# Mutating an antibody Fv against a Bacillales UPF0033 protein

The target is a UPF0033 domain-containing protein from Bacillales, and the binder is an antibody Fv.

Target sequence: MTARIEPDHTYDAGPTGCGELIMNLFLTMKKMRNEQVIKVISYDPGAREDIPAWCRLQNHLLLKREDEGKVSQYYIQKKMSHR

Starting Fv: VH: QVQLVQSGAEVKKPGASVKVSCKASGYTFTTYGINWMRQAPGQGLEWMGWIFTSSGIAKYADKFQGRVTFTLDTSISTAYMELSRLRSDDTAVYYCARIRRGQYGFAYWGQGTLVTVSS VL: DVVMTQSPLSLPVTLGQPASISCRSSQSLEDFFGNINLHWYLQKPGQSPQLLIYKASNRASGVPDRFSGSGSGTDFTLKISRVEAEDVGVYYCMQKDDTSVTFGQGTKLEIK

Structure prediction before any mutation:
């Protein structure tokens, strides 16, 4: 049995700062089904603070963060809002 | 007002290297990546890669992997493209470009830098 | 890699008449966010490329309304309703996702 997370979607942000990245995530995750997972690849050091904070604000579950040098990857699961 | 101003034309021999600069003004340099394109005489546009100015992380098009290097000097809001082991078919105008917020197309282009590689 | 194919490659047009340029991609250009990552540029003689249309159908700032873009999926069209002398140059379609960029071959528009 593997613990590998298989995302339903992948977003590689490229040379996009985390402000625009977060806006894209907000709009996109509204379209995702509950429990689906998106993998986000960021090249902005600021994402390490901003993405986890955004997940908490939106009540989405940050399943995993992986770092390779200055590149960071986030596995985010959409959770149903009951509030 | 956003501007990208490139260094002047260069003449090089095969086997040499060239380094083109792109100085940005009118915005916070670390907010947007810089993309590099080239255009051989009478030919179309070809993408070479990008560098993200906040992190210094670069991605290169497969064709240029191993021969091109992108670097930054953020203290003077400048990006650089260095192409090594030049060949005659590297003769081209080299451009830097940046997106406009929310549009995803390259709204701002440098004026171009002609690099001529000849024996 | 995404392949972008333009037609025609050469487009002689009578002044004041309409012009149409086709661009086809080897795969859909709609991303997960719902954006159509297809852009059009004009390169006038001796100049840098200038953005005409972004996201398939949106005119860039300062672009006259005689230019329009349309299409979805893999088929896209740039139209000029009435060609003017200043429209002479080479037109490029371009796909851009956040990791790669591909241009069409270019369409040279000339007044005949």

The site on the target includes a strand and loop running from His9 to Gly17, a helical face from Glu20 to Lys31, and a patch formed by Tyr43, Asp44, Pro45, Lys70 and Val71. Numbering is sequential along each chain and follows no antibody scheme. All structures and binding effects here are computed, not measured.

The starting Fv is the current lead at the outset. It has no reliable placement on the target, so its residues have no assignable contacts.

## The heavy-chain loops

Design 1 combines heavy-chain G33Y in CDR-H1 with W50V in CDR-H2, adding one aromatic side chain and removing another. After these mutations, the binder is predicted to bind more loosely than the current lead. Its placement is too uncertain to show why.

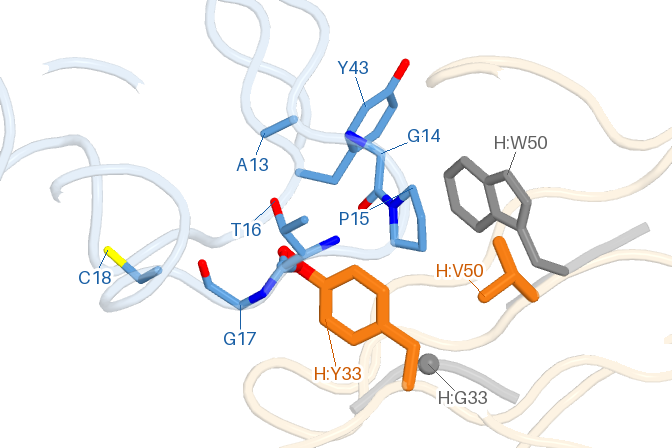
Heavy-chain G33Y and W50V, with old side chains in gray, new ones in orange, and target Ala13 to Cys18 and Tyr43 in blue. Only one of the repeated predictions is pictured each time, with dashes for its possible hydrogen bonds; only those that persist from model to model count as bonds in the text.

Design 2 puts rings into CDR-H2 and CDR-H3 through heavy-chain K59W and G102H. The binder is expected to show a loss in affinity relative to the current lead. A positive charge and a flexible glycine both go, but no dependable contacts tie the loss to either.

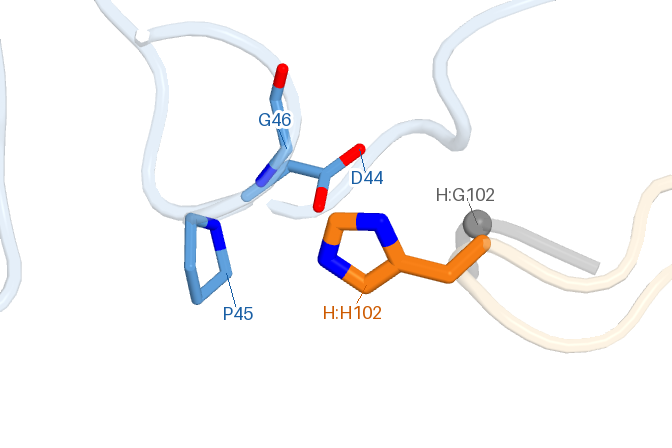
Heavy-chain G102H with target Asp44, Pro45 and Gly46.

Design 3 introduces hydrophobic side chains with heavy-chain G33M and K59I. In the modelled complex, this is an affinity-reducing change, and the Fv still finds no settled position.

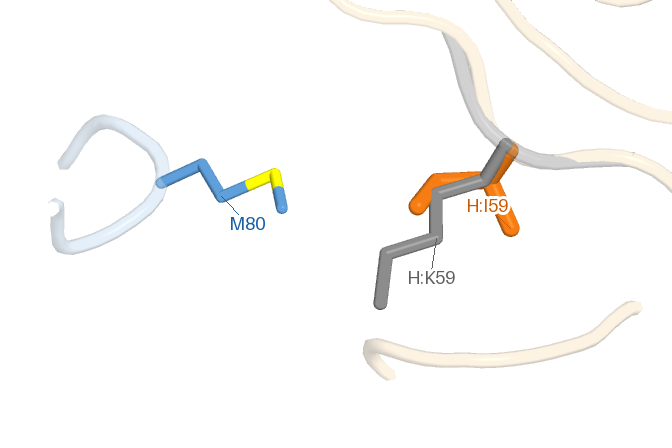
Heavy-chain K59I with target Met80.

Design 4 replaces neighboring CDR-H2 serines with larger polar residues, through heavy-chain S54R and S55N. The variant is predicted to keep roughly the affinity of the current lead. Its placement stays unresolved, and the pair is not kept.

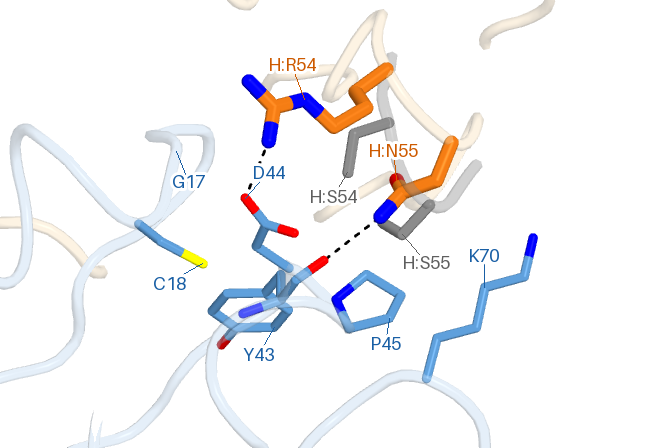
Heavy-chain S54R and S55N with target Tyr43, Asp44, Pro45 and Lys70.

## Loops of both chains

Design 5 modifies the binder through heavy-chain K59H and light-chain F32S, which removes a ring from CDR-L1. Its computed affinity falls, with no trustworthy interface to explain the drop.

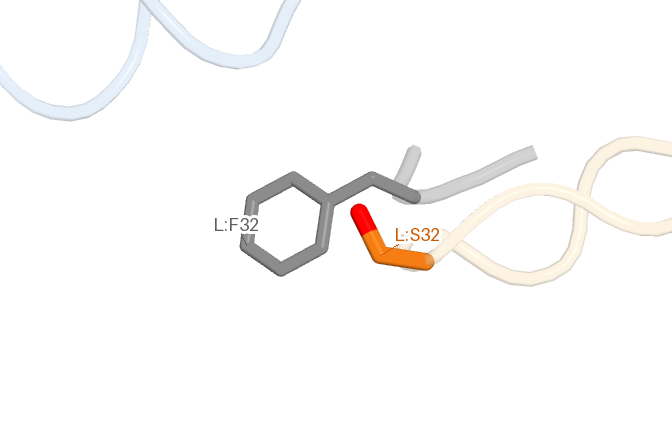
Light-chain F32S, with no target residue near enough to draw.

Design 6 removes aromatic rings from CDR-H2 and CDR-H3 with heavy-chain F52L and Y104Q. After these mutations, the binder is predicted to bind more loosely. Lost aromatic surface may matter, but the geometry is too uncertain to tell.

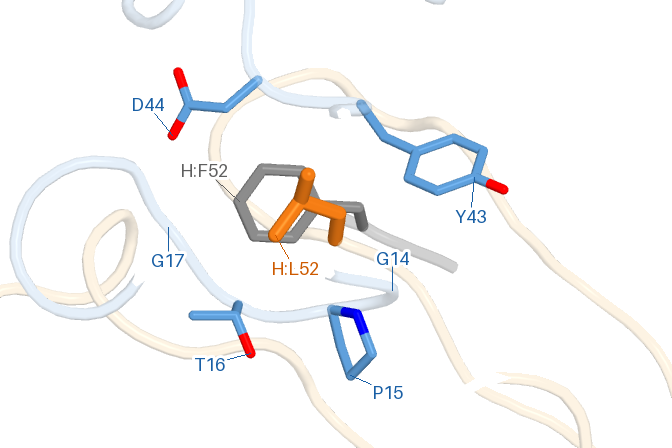
Heavy-chain F52L with target Gly14 to Gly17, Tyr43 and Asp44.

Design 7 pairs heavy-chain F52L with light-chain T99S in CDR-L3. The binder is expected to show a loss in affinity, again without a defined interface. Heavy-chain Leu52 is shared with design 6, which makes it a suspect, though it is never tested alone.

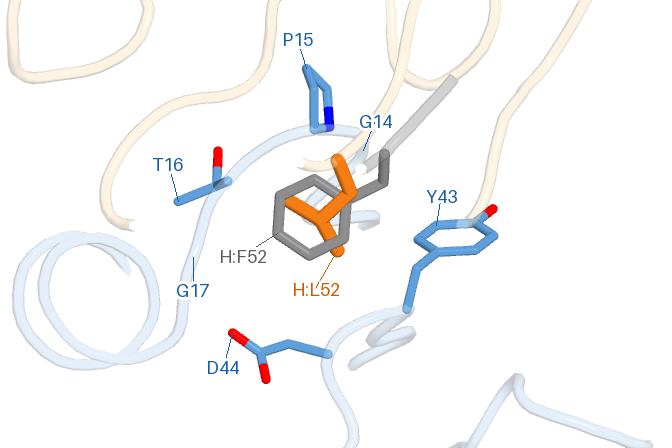
Heavy-chain F52L with target Pro15, Thr16, Tyr43 and Asp44.

Design 8 changes adjacent CDR-L1 phenylalanines through light-chain F32Y and F33L. The pair is modelled as an affinity-reducing change. No reliable contacts are available to account for it.

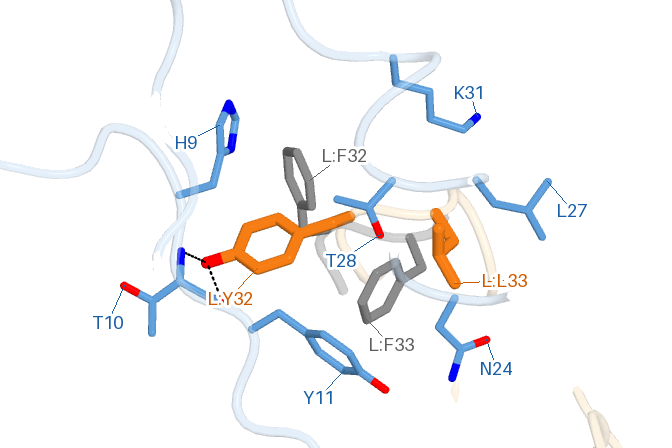
Light-chain F32Y and F33L with target His9, Tyr11, Asn24, Thr28 and Lys31.

Design 9 combines heavy-chain T31L and S55N with light-chain N37D and V101T. The variant is predicted to lose affinity, and its position on the target remains unclear. The starting Fv is still the current lead.

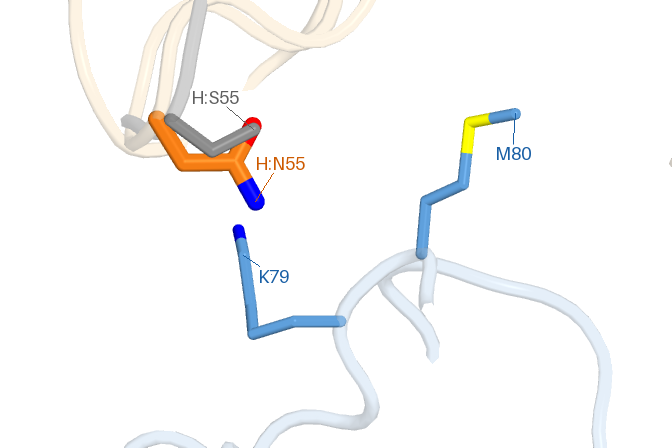
Heavy-chain S55N with target Lys79 and Met80.

## CDR-H2 and the surface around target Tyr43

Design 10 adds a hydroxyl through heavy-chain F52Y and a small branched side chain through light-chain G34V. Neither old residue has assignable contacts. Computed affinity rises, and this design becomes the current lead.

The Fv now takes a definite position. Heavy-chain Tyr52 lies against target Pro15, Thr16, Tyr43 and Asp44, and hydrogen-bonds to Asp44. Light-chain Val34 rests on the target helix at Asn24 and Thr28. Tyrosine plausibly suits its spot because it offers a ring to the proline and a donor to the carboxylate. Valine may add packing and stiffen CDR-L1, so either mutation could drive the gain.

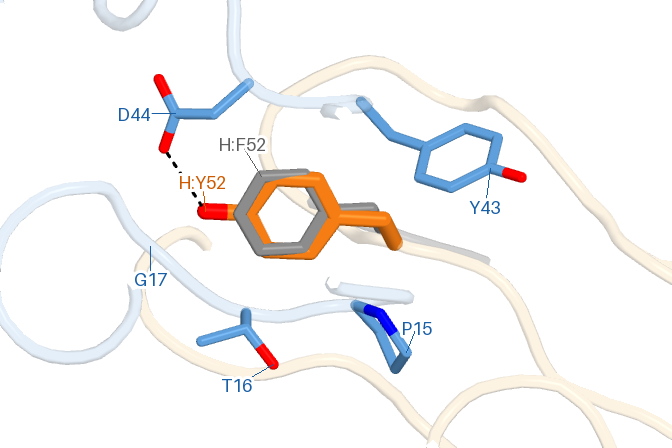
Heavy-chain F52Y with target Pro15, Thr16, Gly17, Tyr43 and Asp44.

Design 11 makes heavy-chain W50G and I57E. In the current lead, heavy-chain Trp50 covers target Gly14, Pro15 and Tyr43, while heavy-chain Ile57 leans on target Tyr43 and Lys70. After these mutations, the binder is predicted to bind far more loosely, and the pair is dropped.

The defined placement disappears. Removing the indole and charging the isoleucine position probably strips the nonpolar cover from target Tyr43. Any attraction between the glutamate and target Lys70 appears not to compensate.

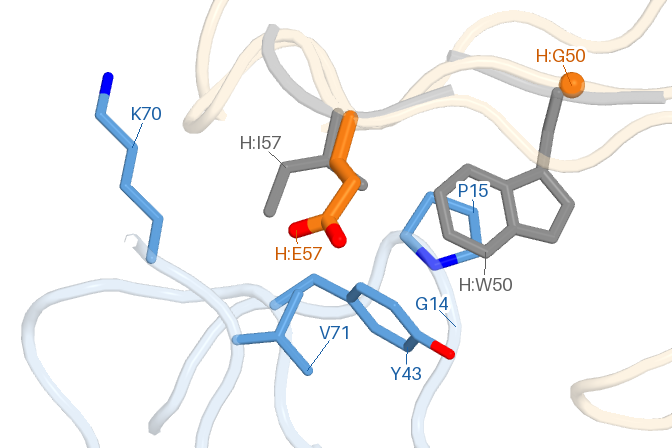
Heavy-chain W50G and I57E with target Gly14, Pro15, Tyr43, Lys70 and Val71.

## The CDR3 loops, target Asp12 and target Glu20

Design 12 combines heavy-chain G102Y with light-chain K96R, D98N and T99R. Heavy-chain Gly102 hydrogen-bonds through its backbone to target Glu20. Light-chain Asp98 touches target Asp12 and Ala13, light-chain Thr99 touches that same aspartate, and light-chain Lys96 has no lasting contact. The binder is expected to show a gain in affinity, and it becomes the current lead.

Heavy-chain Tyr102 keeps the backbone bond and adds packing against target Glu20 and Met23, while heavy-chain Arg101 gains a salt bridge to Glu20. Light-chain Asn98 hydrogen-bonds to the target backbone at Asp12 and Ala13 and sits against Ala13 and Gly14. Light-chain Arg99 only grazes target Asp12, light-chain Arg96 makes no persistent contact, and light-chain Val34 slips off target Asn24. The added packing, the amide's hydrogen bonds and less negative charge near target Asp12 could all help, but their shares cannot be separated.

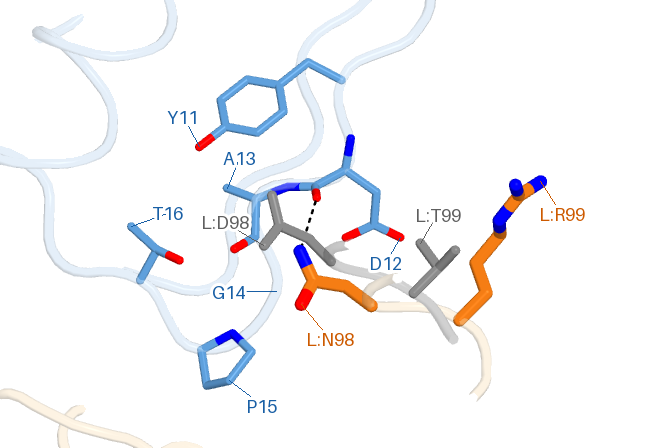
Light-chain D98N and T99R with target Tyr11 to Thr16.

Design 13 makes heavy-chain K59V and light-chain N98H. The old lysine only brushes target Asp12 and Tyr43, while the old asparagine bonds to the target backbone at Asp12 and Ala13. In the modelled complex, this is a strongly affinity-reducing change, and the current lead stands.

The Fv can no longer be placed reliably. A rigid imidazole may fit poorly against the target backbone. However, every design that replaces heavy-chain Lys59 fares worse, so the lysine may matter more than its faint contacts suggest.

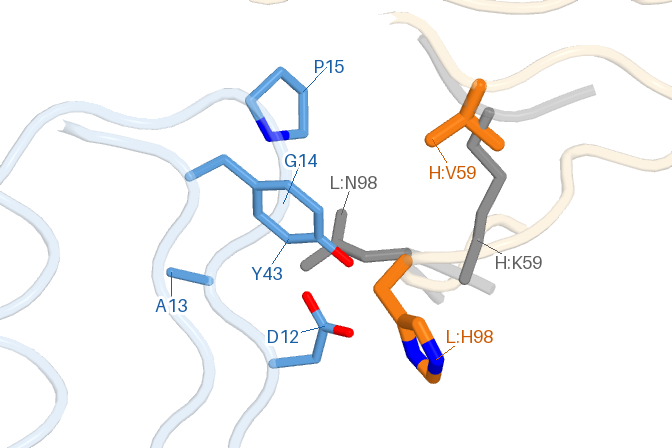
Light-chain N98H and heavy-chain K59V with target Asp12 to Pro15 and Tyr43.

## The light-chain loops along the target strand

Design 14 makes heavy-chain T28I and light-chain F33L. The old threonine, in CDR-H1, has no stable contact, and the old phenylalanine lies against target Tyr11 and Thr28. The variant is predicted to gain affinity, and both mutations pass into the current lead.

Light-chain Leu33 keeps target Tyr11 but gives up target Thr28, and light-chain Val34 returns to target Asn24. Heavy-chain Ile28 makes no regular contact. The smaller leucine may let CDR-L1 settle against the helix, though the contacts do not clearly explain the gain. The same F33L is part of the predicted loss in design 8, so any benefit seems to depend on the surrounding sequence.

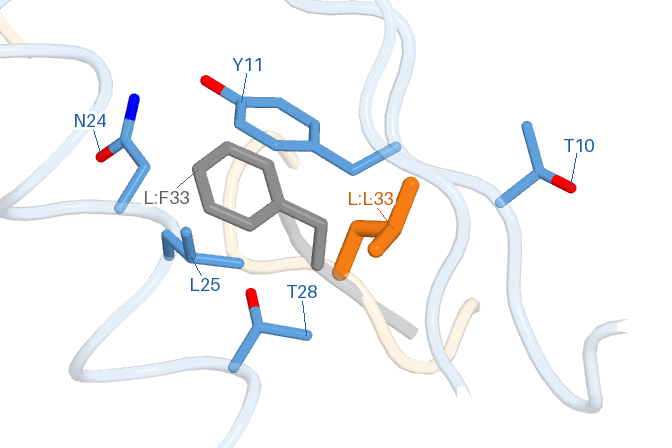
Light-chain F33L with target Tyr11, Asn24, Leu25 and Thr28.

Design 15 modifies the binder through heavy-chain S54A and light-chain F32Y. The old serine skims target Asp44 and Pro45. The old phenylalanine contacts target His9, Thr28, Lys31 and Met32, and its backbone hydrogen-bonds to Lys31. Computed affinity holds about steady, and the current lead is unchanged.

Heavy-chain Ala54 is as peripheral as the serine. Light-chain Tyr32 shifts to target Tyr11 and bonds to the backbone of Asp12. Light-chain Val34 trades target Asn24 for Lys31, and heavy-chain Tyr102 renews its contact with target Met23. This looks like an exchange of contacts of similar worth.

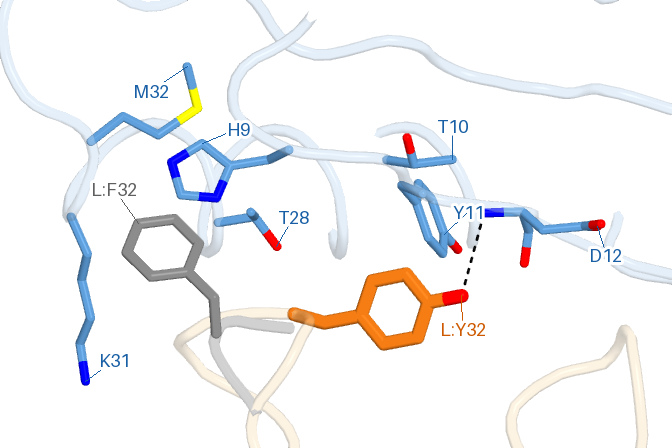
Light-chain F32Y with target His9, Tyr11, Asp12, Thr28, Lys31 and Met32.

Design 16 pairs heavy-chain S54A with light-chain N98E. The serine again skims target Asp44 and Pro45, while the asparagine bonds to the target backbone at Asp12 and Ala13 and touches Ala13 and Gly14. After these mutations, the binder is predicted to bind tighter, and it becomes the current lead.

Light-chain Glu98 loses those hydrogen bonds but stretches along target Asp12, Ala13 and Gly14. Light-chain Asn35 now bonds to the backbone of target Asp12 and contacts Tyr11. Heavy-chain Tyr102 regains target Met23, while heavy-chain Tyr104 stops packing against target Glu20. Heavy-chain Ala54 remains marginal, so the light-chain rearrangement seems the likelier cause, although neither mutation is tested alone. An acid is accepted beside target Asp12, which suggests that fit matters more than charge here.

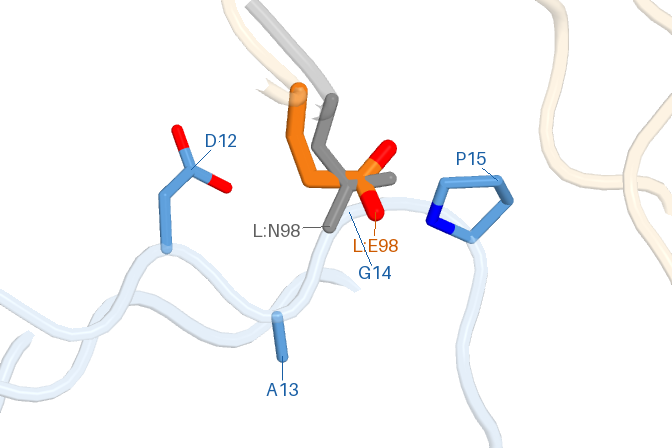
Light-chain N98E with target Asp12, Ala13, Gly14 and Pro15.

## The heavy-chain tyrosines

Design 17 makes heavy-chain Y52L and Y102R. Heavy-chain Tyr52 sits among target Pro15, Thr16, Tyr43 and Asp44, hydrogen-bonding to Asp44 and the backbone of Gly17. Heavy-chain Tyr102 rests on target Glu20 and Met23, with its backbone bonded to Glu20. The binder is expected to show a large loss in affinity, and neither mutation is kept.

No dependable placement survives. Leucine offers neither the ring nor the hydroxyl, a plausible cost that agrees with designs 6 and 7. Arginine could in principle pair with target Glu20, but it does not rescue this variant and may add to the loss.

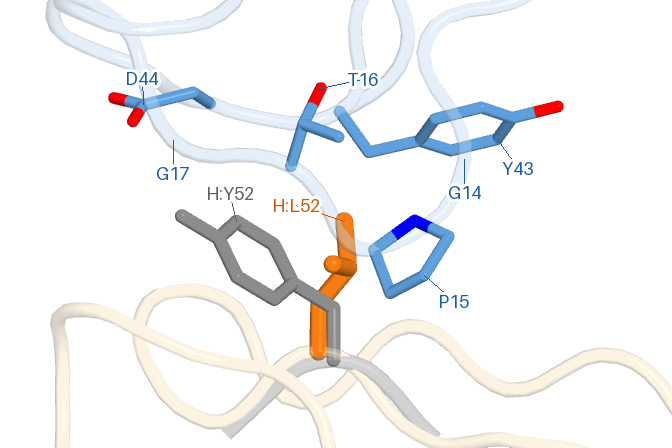
Heavy-chain Y52L with target Gly14 to Gly17, Tyr43 and Asp44.

## The whole interface

Design 16 is the best overall, with predicted binding far better than that of the start and an interface modelled with moderate confidence. It carries heavy-chain T28I, F52Y, S54A and G102Y, and light-chain F33L, G34V, K96R, D98E and T99R.

Final Fv: VH: QVQLVQSGAEVKKPGASVKVSCKASGYIFTTYGINWMRQAPGQGLEWMGWIYTASGIAKYADKFQGRVTFTLDTSISTAYMELSRLRSDDTAVYYCARIRRYQYGFAYWGQGTLVTVSS VL: DVVMTQSPLSLPVTLGQPASISCRSSQSLEDFLVNINLHWYLQKPGQSPQLLIYKASNRASGVPDRFSGSGSGTDFTLKISRVEAEDVGVYYCMQRDERSVTFGQGTKLEIK

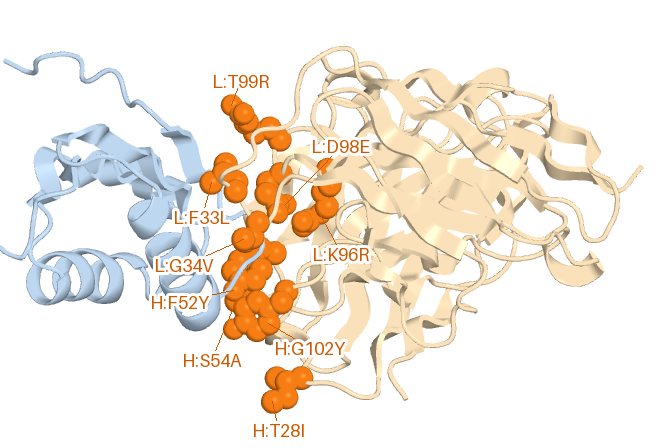
The final complex, with the target in pale blue, the binder in pale orange, and side chains that differ from the start as orange spheres.

Around target Pro15, Tyr43 and Asp44, the predictions favor an aromatic, largely nonpolar CDR-H2 with well-placed hydrogen bonds. Heavy-chain Tyr52 supplies both ring and hydroxyl, with heavy-chain Trp50 and Ile57 providing cover. Heavy-chain Ser55 and Lys59 add hydrogen bonds to target Tyr43.

On the target helix, they favor CDR-H3 tyrosines. Heavy-chain Tyr102 lies on target Glu20 and Met23, heavy-chain Tyr104 hydrogen-bonds to target Glu20 and Asn24, and heavy-chain Arg101 also leans on that glutamate.

Across the target's strand and helix, they favor hydrophobic light-chain Phe32, Leu33 and Val34, with the polar light-chain Asn35 reaching the backbone of target Asp12. Light-chain position 98 does well with glutamate or asparagine.

The predictions disfavor leucine at heavy-chain 52, replacing heavy-chain Lys59, and removing heavy-chain Trp50 and Ile57 together. Histidine at light-chain 98 and arginine at heavy-chain 102 are also suspect. These warnings all come from combined mutations, so blame for any single one is an inference. Both designs that trade packing residues for charges complementary to target Lys70 or Glu20 are predicted to bind far worse, which argues for preserving close packing first.